# Shaping a nanobody against a HicA family toxin

Target, a type II toxin-antitoxin system HicA family toxin: MQLRNVLKELQKQGLQIISSHKGFSRHVIEVAGKAPAHLPVLTETKNGQTRQVRPAKLHGQIIIFIER

Starting nanobody (VHH): EVQLVESGGGLVQPGGSLRLSCAASGRNFSRYLMAWFRQAPGQEREFVAGILPVGDIKLYADSVRGRFTNSRDNSKNTLYLQMNSLRAEDTAVYYCAAGGDAEVVNLAAVEAYDYWGQGTLVTVSS

The two are predicted to dock like this:
Amino acid sequence: MQLRNVLKELQKQGLQIISSHKGFSRHVIEVAGKAPAHLPVLTETKNGQTRQVRPAKLHGQIIIFIER
Amino acid sequence: EVQLVESGGGLVQPGGSLRLSCAASGRNFSRYLMAWFRQAPGQEREFVAGILPVGDIKLYADSVRGRFTNSRDNSKNTLYLQMNSLRAEDTAVYYCAAGGDAEVVNLAAVEAYDYWGQGTLVTVSS
Repeated sequence: MQLRNVLKELQKQGLQIISSHKGFSRHVIEVAGKAPAHLPVLTETKNGQTRQVRPAKLHGQIIIFIER
Repeated sequence: EVQLVESGGGLVQPGGSLRLSCAASGRNFSRYLMAWFRQAPGQEREFVAGILPVGDIKLYADSVRGRFTNSRDNSKNTLYLQMNSLRAEDTAVYYCAAGGDAEVVNLAAVEAYDYWGQGTLVTVSS
């Protein structure tokens, strides 16, 4: 599924797009909003910083849920 | 299309350290979501650590946070797991996994990963 269609779907679900970064074959998209309840909380380490996130894969893209 | 071979397991005392390696063969190592899972006798495989294919982003289960460090070296097609402050409950067979095209939402689930190694045994005992 093309990136713009994935972004539209996320926004339709009420999620705020924070960032989008393309890797080799897929994007990592950070969103703010309510994550699906079944996703586990994992610790993310990025550039020496840590935070808790609920990572997912949706339509071939990686989604990082960041709750407000 | 990707073959994964783990190594570095062994017997270690509580509080000790081990470094696991996962040698990947095949094309496009840098494109894969890579992860370590572990399985103790009588239990299901559980997610330990992951590395996203973008942005040097590393993910850890709460049970290993601050003790284990996941890393990858794309020039050697190798994934590493540095395990420090080992405890008896860390005893398990450790598996390297690579995620491809599966449409599974939960990245900590075994179903998110298409390619698996044979495992390497880590025993933490005095």

The site spans target strands, including Leu42 to Lys46 and Pro55 to Lys57, and the loops carrying Arg26 and His38. Numbering runs sequentially along each chain, rather than by an antibody scheme.

All structures and binding outcomes here are computed predictions, not measurements. Each nanobody mutant is built on, and compared with, the best design so far, called the reference.

## 1. Position 57

What does threonine do in place of Ile57, a CDR2 residue resting against target Glu44 and Lys46? The mutant ranks better and becomes the reference. Threonine keeps only the Glu44 contact; a small polar side chain may suit these charged surroundings.

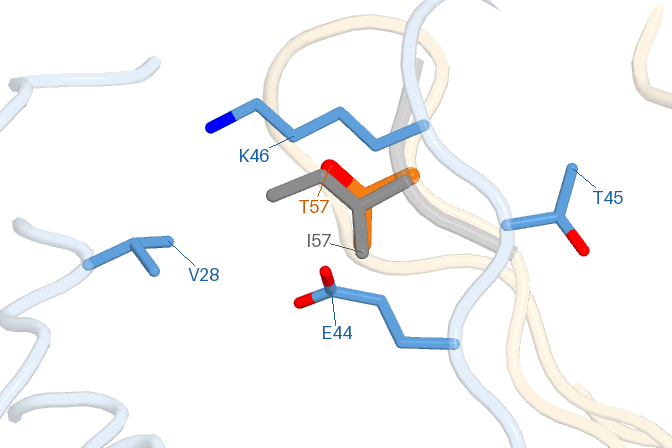
Threonine (orange) in place of Ile57 (gray), with target Val28, Glu44, Thr45 and Lys46 (blue). Each close-up shows one of several predicted models, with close polar atoms joined by dashes; the text goes by what most predictions agree on, which may be fewer bonds.

## 2. Position 107

CDR3's Leu107 lies against target Pro55, Ala56 and Lys57, so how does tyrosine fare in its place? Predicted affinity is far lower. No reliable binding arrangement emerges, perhaps because the ring is too bulky.

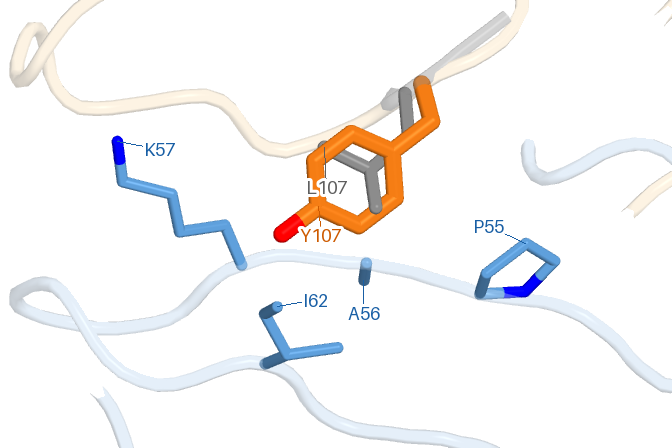
Tyrosine in place of Leu107, with target Pro55, Ala56, Lys57 and Ile62.

## 3. Position 100

What about isoleucine in place of CDR3's Gly100, whose backbone hydrogen-bonds to target Arg26 and Lys57? It ranks far worse, and the complex becomes uncertain. The loop may need glycine's small size or backbone freedom.

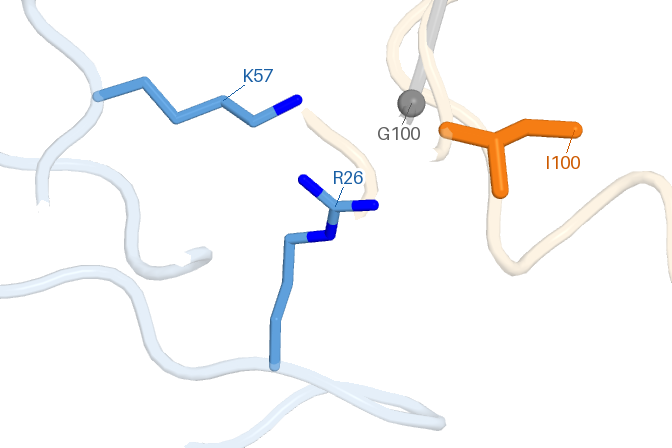
Isoleucine in place of Gly100, with target Arg26 and Lys57.

## 4. Position 53

How does serine fare in place of CDR2's Pro53, which contacts target Ile62? The ranking hardly moves, and proline stays. Serine grazes target Gly23, Phe24 and Val28, while binder Leu33 now meets Ile62, possibly compensating.

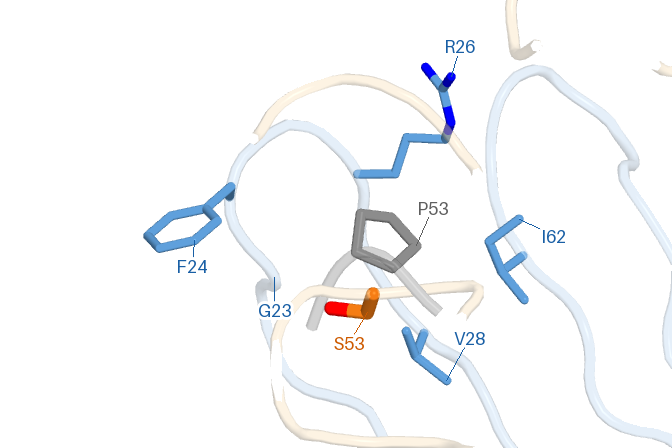
Serine in place of Pro53, with target Gly23, Phe24, Val28 and Ile62.

## 5. Positions 56 and 104

What follows from asparagine in place of Asp56 and proline in place of Val104? Asp56, in CDR2, brushes target Thr45 and Lys46; Val104, in CDR3, brushes target Lys57. The pair ranks worse. Those faint contacts persist, so they neither explain the drop nor single out a mutation.

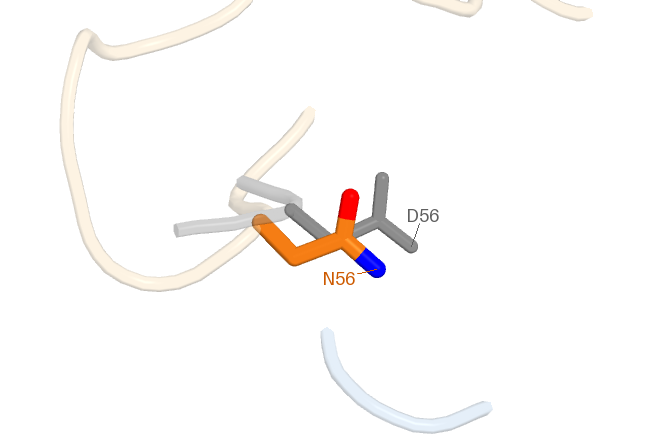
Asparagine in place of Asp56, with no target residue close enough to draw.

## 6. Positions 104 and 107

What happens with isoleucine in place of Val104, beside target Lys57, and aspartate in place of Leu107, against target Pro55 to Lys57? Predicted affinity falls steeply, leaving no dependable complex. Burying a charge at 107 is a plausible cause, but neither mutation is tested alone.

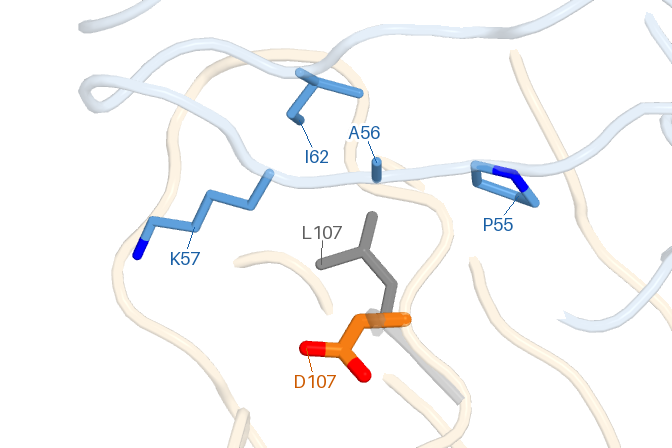
Aspartate in place of Leu107, overlaid on the reference pose, with target Pro55, Ala56, Lys57 and Ile62.

## 7. Position 104

Val104 only skims target Lys57, so what does tryptophan do in its place? This mutant ranks far worse and cannot be placed with confidence. Even a lightly engaged position may lack room for a large ring.

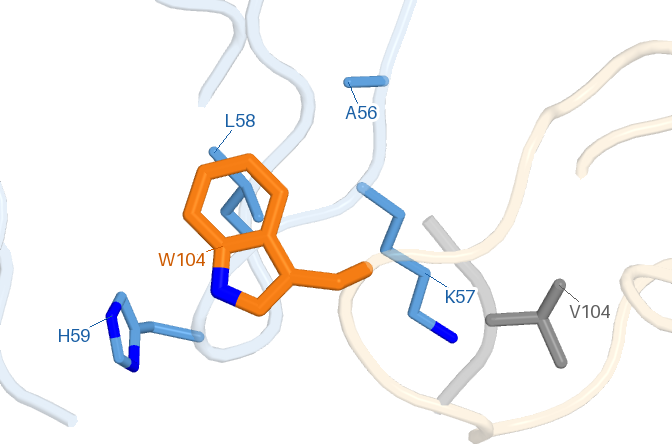
Tryptophan in place of Val104, overlaid on the reference pose, with target Ala56 to His59.

## 8. Position 107

How does lysine fare in place of Leu107, against target Pro55, Ala56 and Lys57? Predicted affinity is far lower, with no trustworthy pose. Together with the tyrosine and aspartate mutants, this suggests a need for a medium-sized nonpolar side chain.

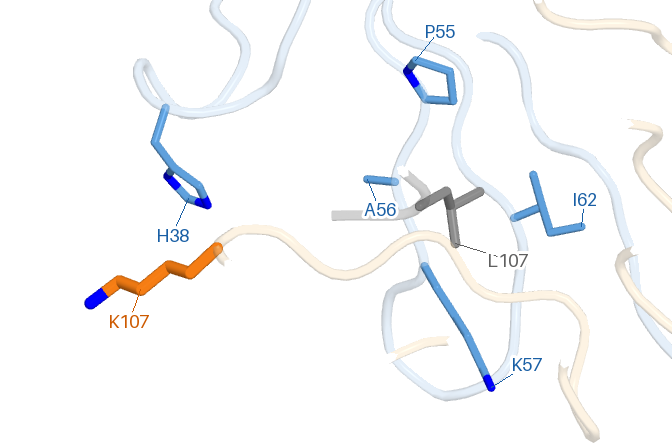
Lysine in place of Leu107, overlaid on the reference pose, with target His38, Pro55 to Lys57 and Ile62.

## 9. Position 31

What about lysine in place of CDR1's Arg31, which just reaches target Ser25? The two rank about equally, and arginine stays. Lysine leans on target Phe24, and its similar length and charge may make the exchange neutral.

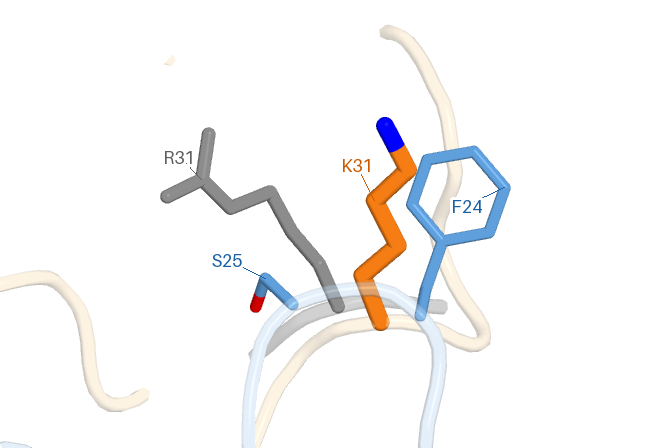
Lysine in place of Arg31, with target Phe24 and Ser25.

## 10. Position 52

CDR2's Leu52 nestles against target Val28 and Ile62, so what does asparagine do in its place? The mutant ranks far worse, and its placement is uncertain. A polar amide probably matches this hydrophobic patch poorly.

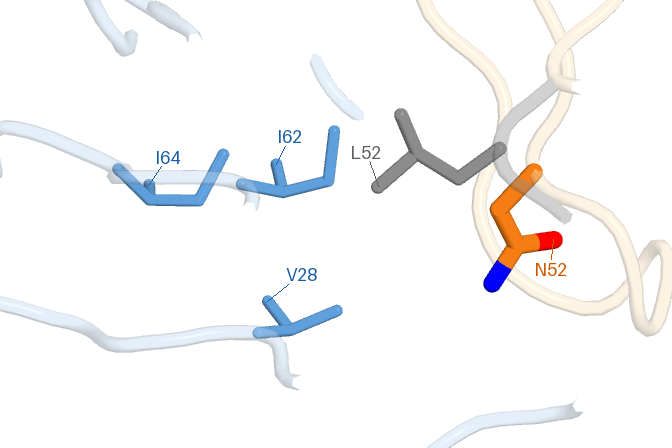
Asparagine in place of Leu52, with target Val28, Ile62 and Ile64.

## 11. Position 59

What comes of proline in place of CDR2's Leu59, which touches target Leu42, Glu44 and Pro55? Predicted affinity drops sharply, and no convincing complex appears. Proline may both sacrifice packing and distort the neighboring backbone, where binder Lys58 and Tyr60 pair with target Thr45 and Thr43.

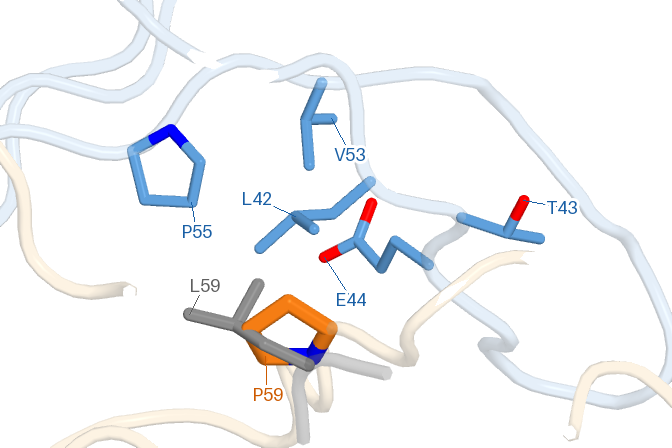
Proline in place of Leu59, with target Leu42, Thr43, Glu44 and Pro55.

## 12. Position 99

How does aspartate fare in place of CDR3's Gly99, which makes no lasting contact with the target? It ranks far better and becomes the reference. Asp99 forms salt bridges with target Arg26 and Lys57, and this charge pairing probably drives the gain. Other contacts shift too: target Arg26 loses its hydrogen bond to the backbone of binder Gly100 and gains one to that of binder Arg31.

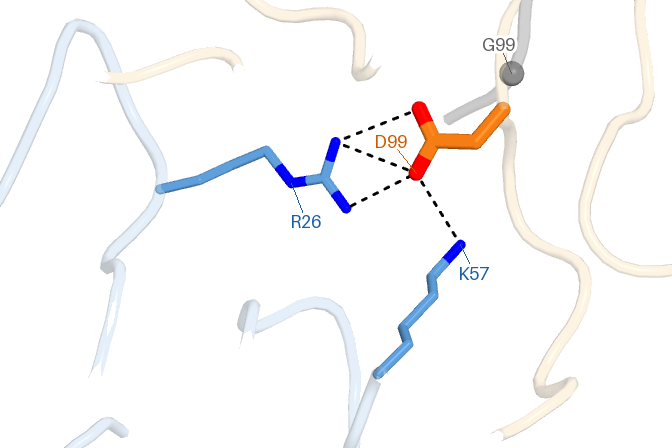
Aspartate in place of Gly99, with target Arg26 and Lys57.

## 13. Positions 58 and 105

What happens with threonine in place of Lys58 and aspartate in place of Val105? Lys58, in CDR2, pairs backbone to backbone with target Thr45; Val105, in CDR3, does so with target Lys57 and also touches target Leu39.

Predicted affinity is higher, and both mutations enter the reference. The backbone pairings survive, Thr58 adds a hydrogen bond to the Thr45 backbone, and Asp105 trades Leu39 for packing and hydrogen bonding with target His38. Either mutation, or both, could account for the gain.

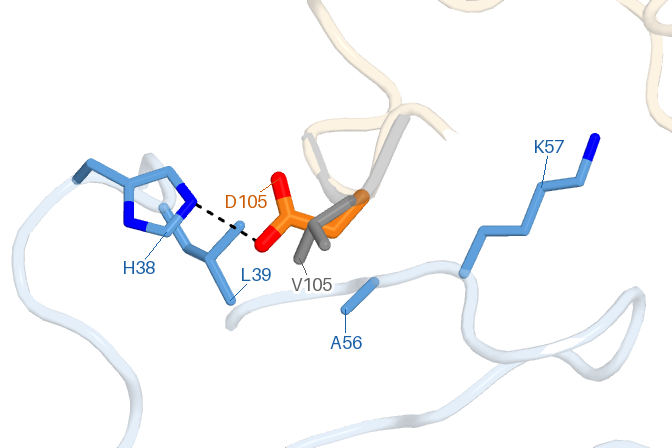
Aspartate in place of Val105, with target His38, Leu39, Ala56 and Lys57.

## 14. Positions 106 and 114

Within CDR3, what about aspartate in place of Asn106, which meets target Pro40, plus alanine in place of Asp114, which has no regular target partner? The ranking is much the same, and neither is kept. Asp106 touches target Leu39 as well as Pro40, while hydrogen bonds gained and lost elsewhere may cancel.

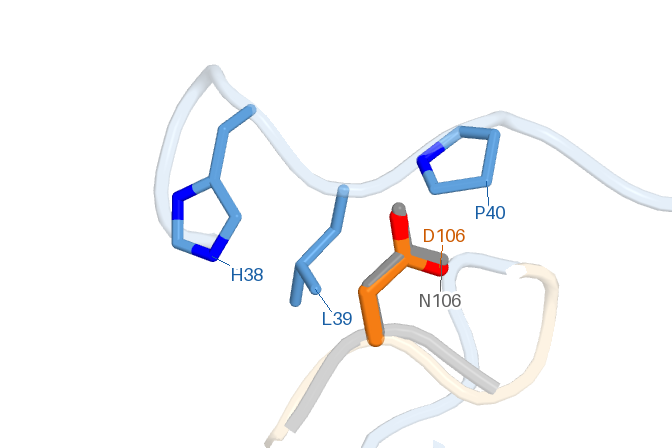
Aspartate in place of Asn106, with target His38, Leu39 and Pro40.

## 15. Position 102

What does glycine do in place of CDR3's Ala102, whose backbone hydrogen-bonds to target Lys57? Predicted affinity holds level, and alanine stays. The bond persists, suggesting that the methyl group contributes little.

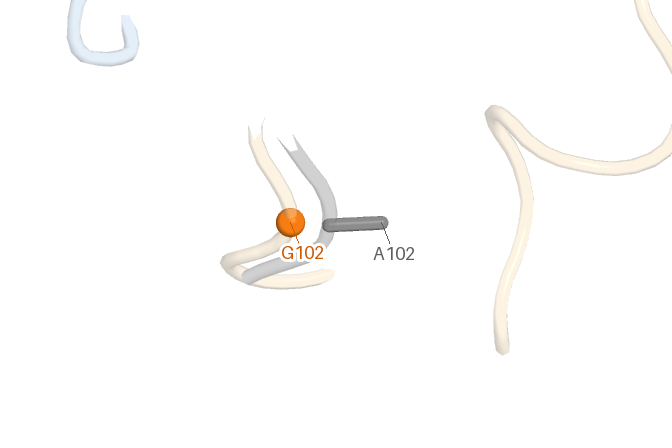
Glycine in place of Ala102, with no target residue close enough to draw.

## 16. Position 101

How does proline fare in place of CDR3's Asp101, which has no consistent target contact? It ranks about the same and is not adopted. Proline also leaves the target alone, and the loop apparently tolerates its rigidity.

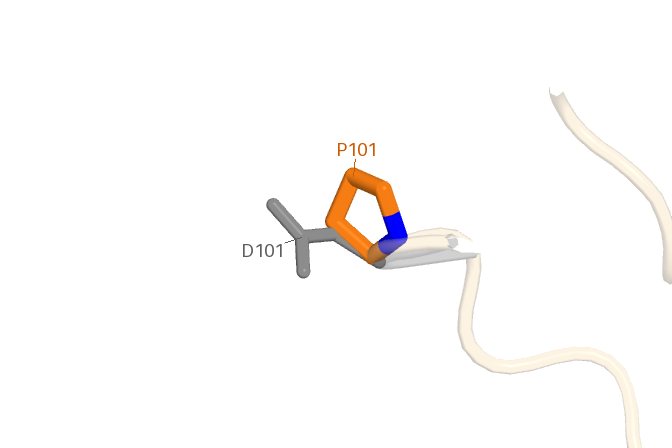
Proline in place of Asp101, with no target residue near enough to show.

## 17. Position 52

What follows from glycine in place of Leu52, the partner of target Val28 and Ile62? The mutant ranks far worse. Glycine scarcely reaches Ile62, and binder Pro53, Val54 and Leu59 also lose contacts. As with asparagine, the likely cost is lost hydrophobic packing.

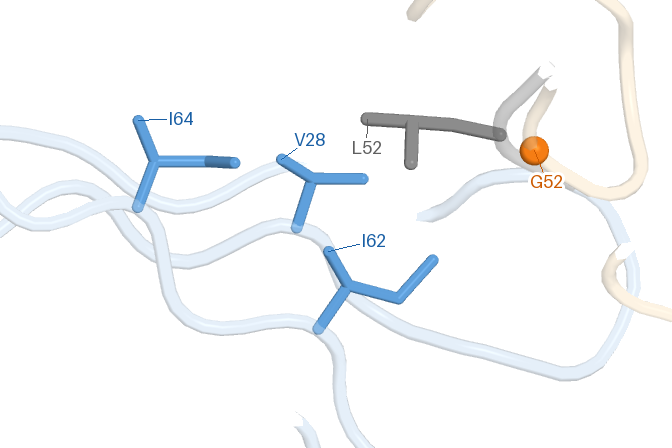
Glycine in place of Leu52, with target Val28, Ile62 and Ile64.

## The resulting design and what the target wants

The best design is mutant 13, which carries Thr57, Thr58, Asp99 and Asp105. It ranks far better than the starting nanobody, and its interface is predicted with confidence.

Final sequence: EVQLVESGGGLVQPGGSLRLSCAASGRNFSRYLMAWFRQAPGQEREFVAGILPVGDTTLYADSVRGRFTNSRDNSKNTLYLQMNSLRAEDTAVYYCAADGDAEVDNLAAVEAYDYWGQGTLVTVSS

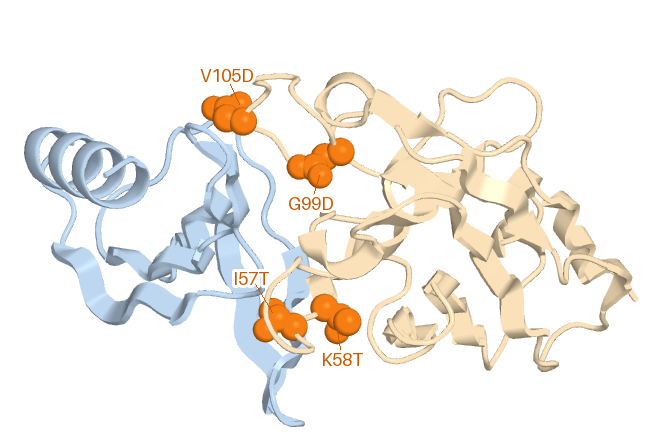
The final complex, with the target pale blue, the binder pale orange and the mutated side chains as orange spheres.

The predictions favor nonpolar anchors combined with well-placed polar groups. Keep leucine at binder position 52 against target Val28 and Ile62, at 59 against target Leu42, Glu44 and Pro55, and at 107 against target Pro55 to Lys57 and Ile62. Preserve the backbone pairing of binder 58, 60 and 105 with target Thr45, Thr43 and Lys57.

The clearest predicted gain comes from aspartate at binder 99, facing the positive charges of target Arg26 and Lys57. Threonine is favored at binder 57, as is the combination of Thr58 and Asp105.

On the binder, the predictions argue against asparagine or glycine at 52, proline at 59, aromatic or charged residues at 107, bulk in place of Gly100, a large ring at 104, and Asn56 combined with Pro104. Positions 31, 53, 101, 102, 106 and 114 tolerate the mutations tried, without clear benefit.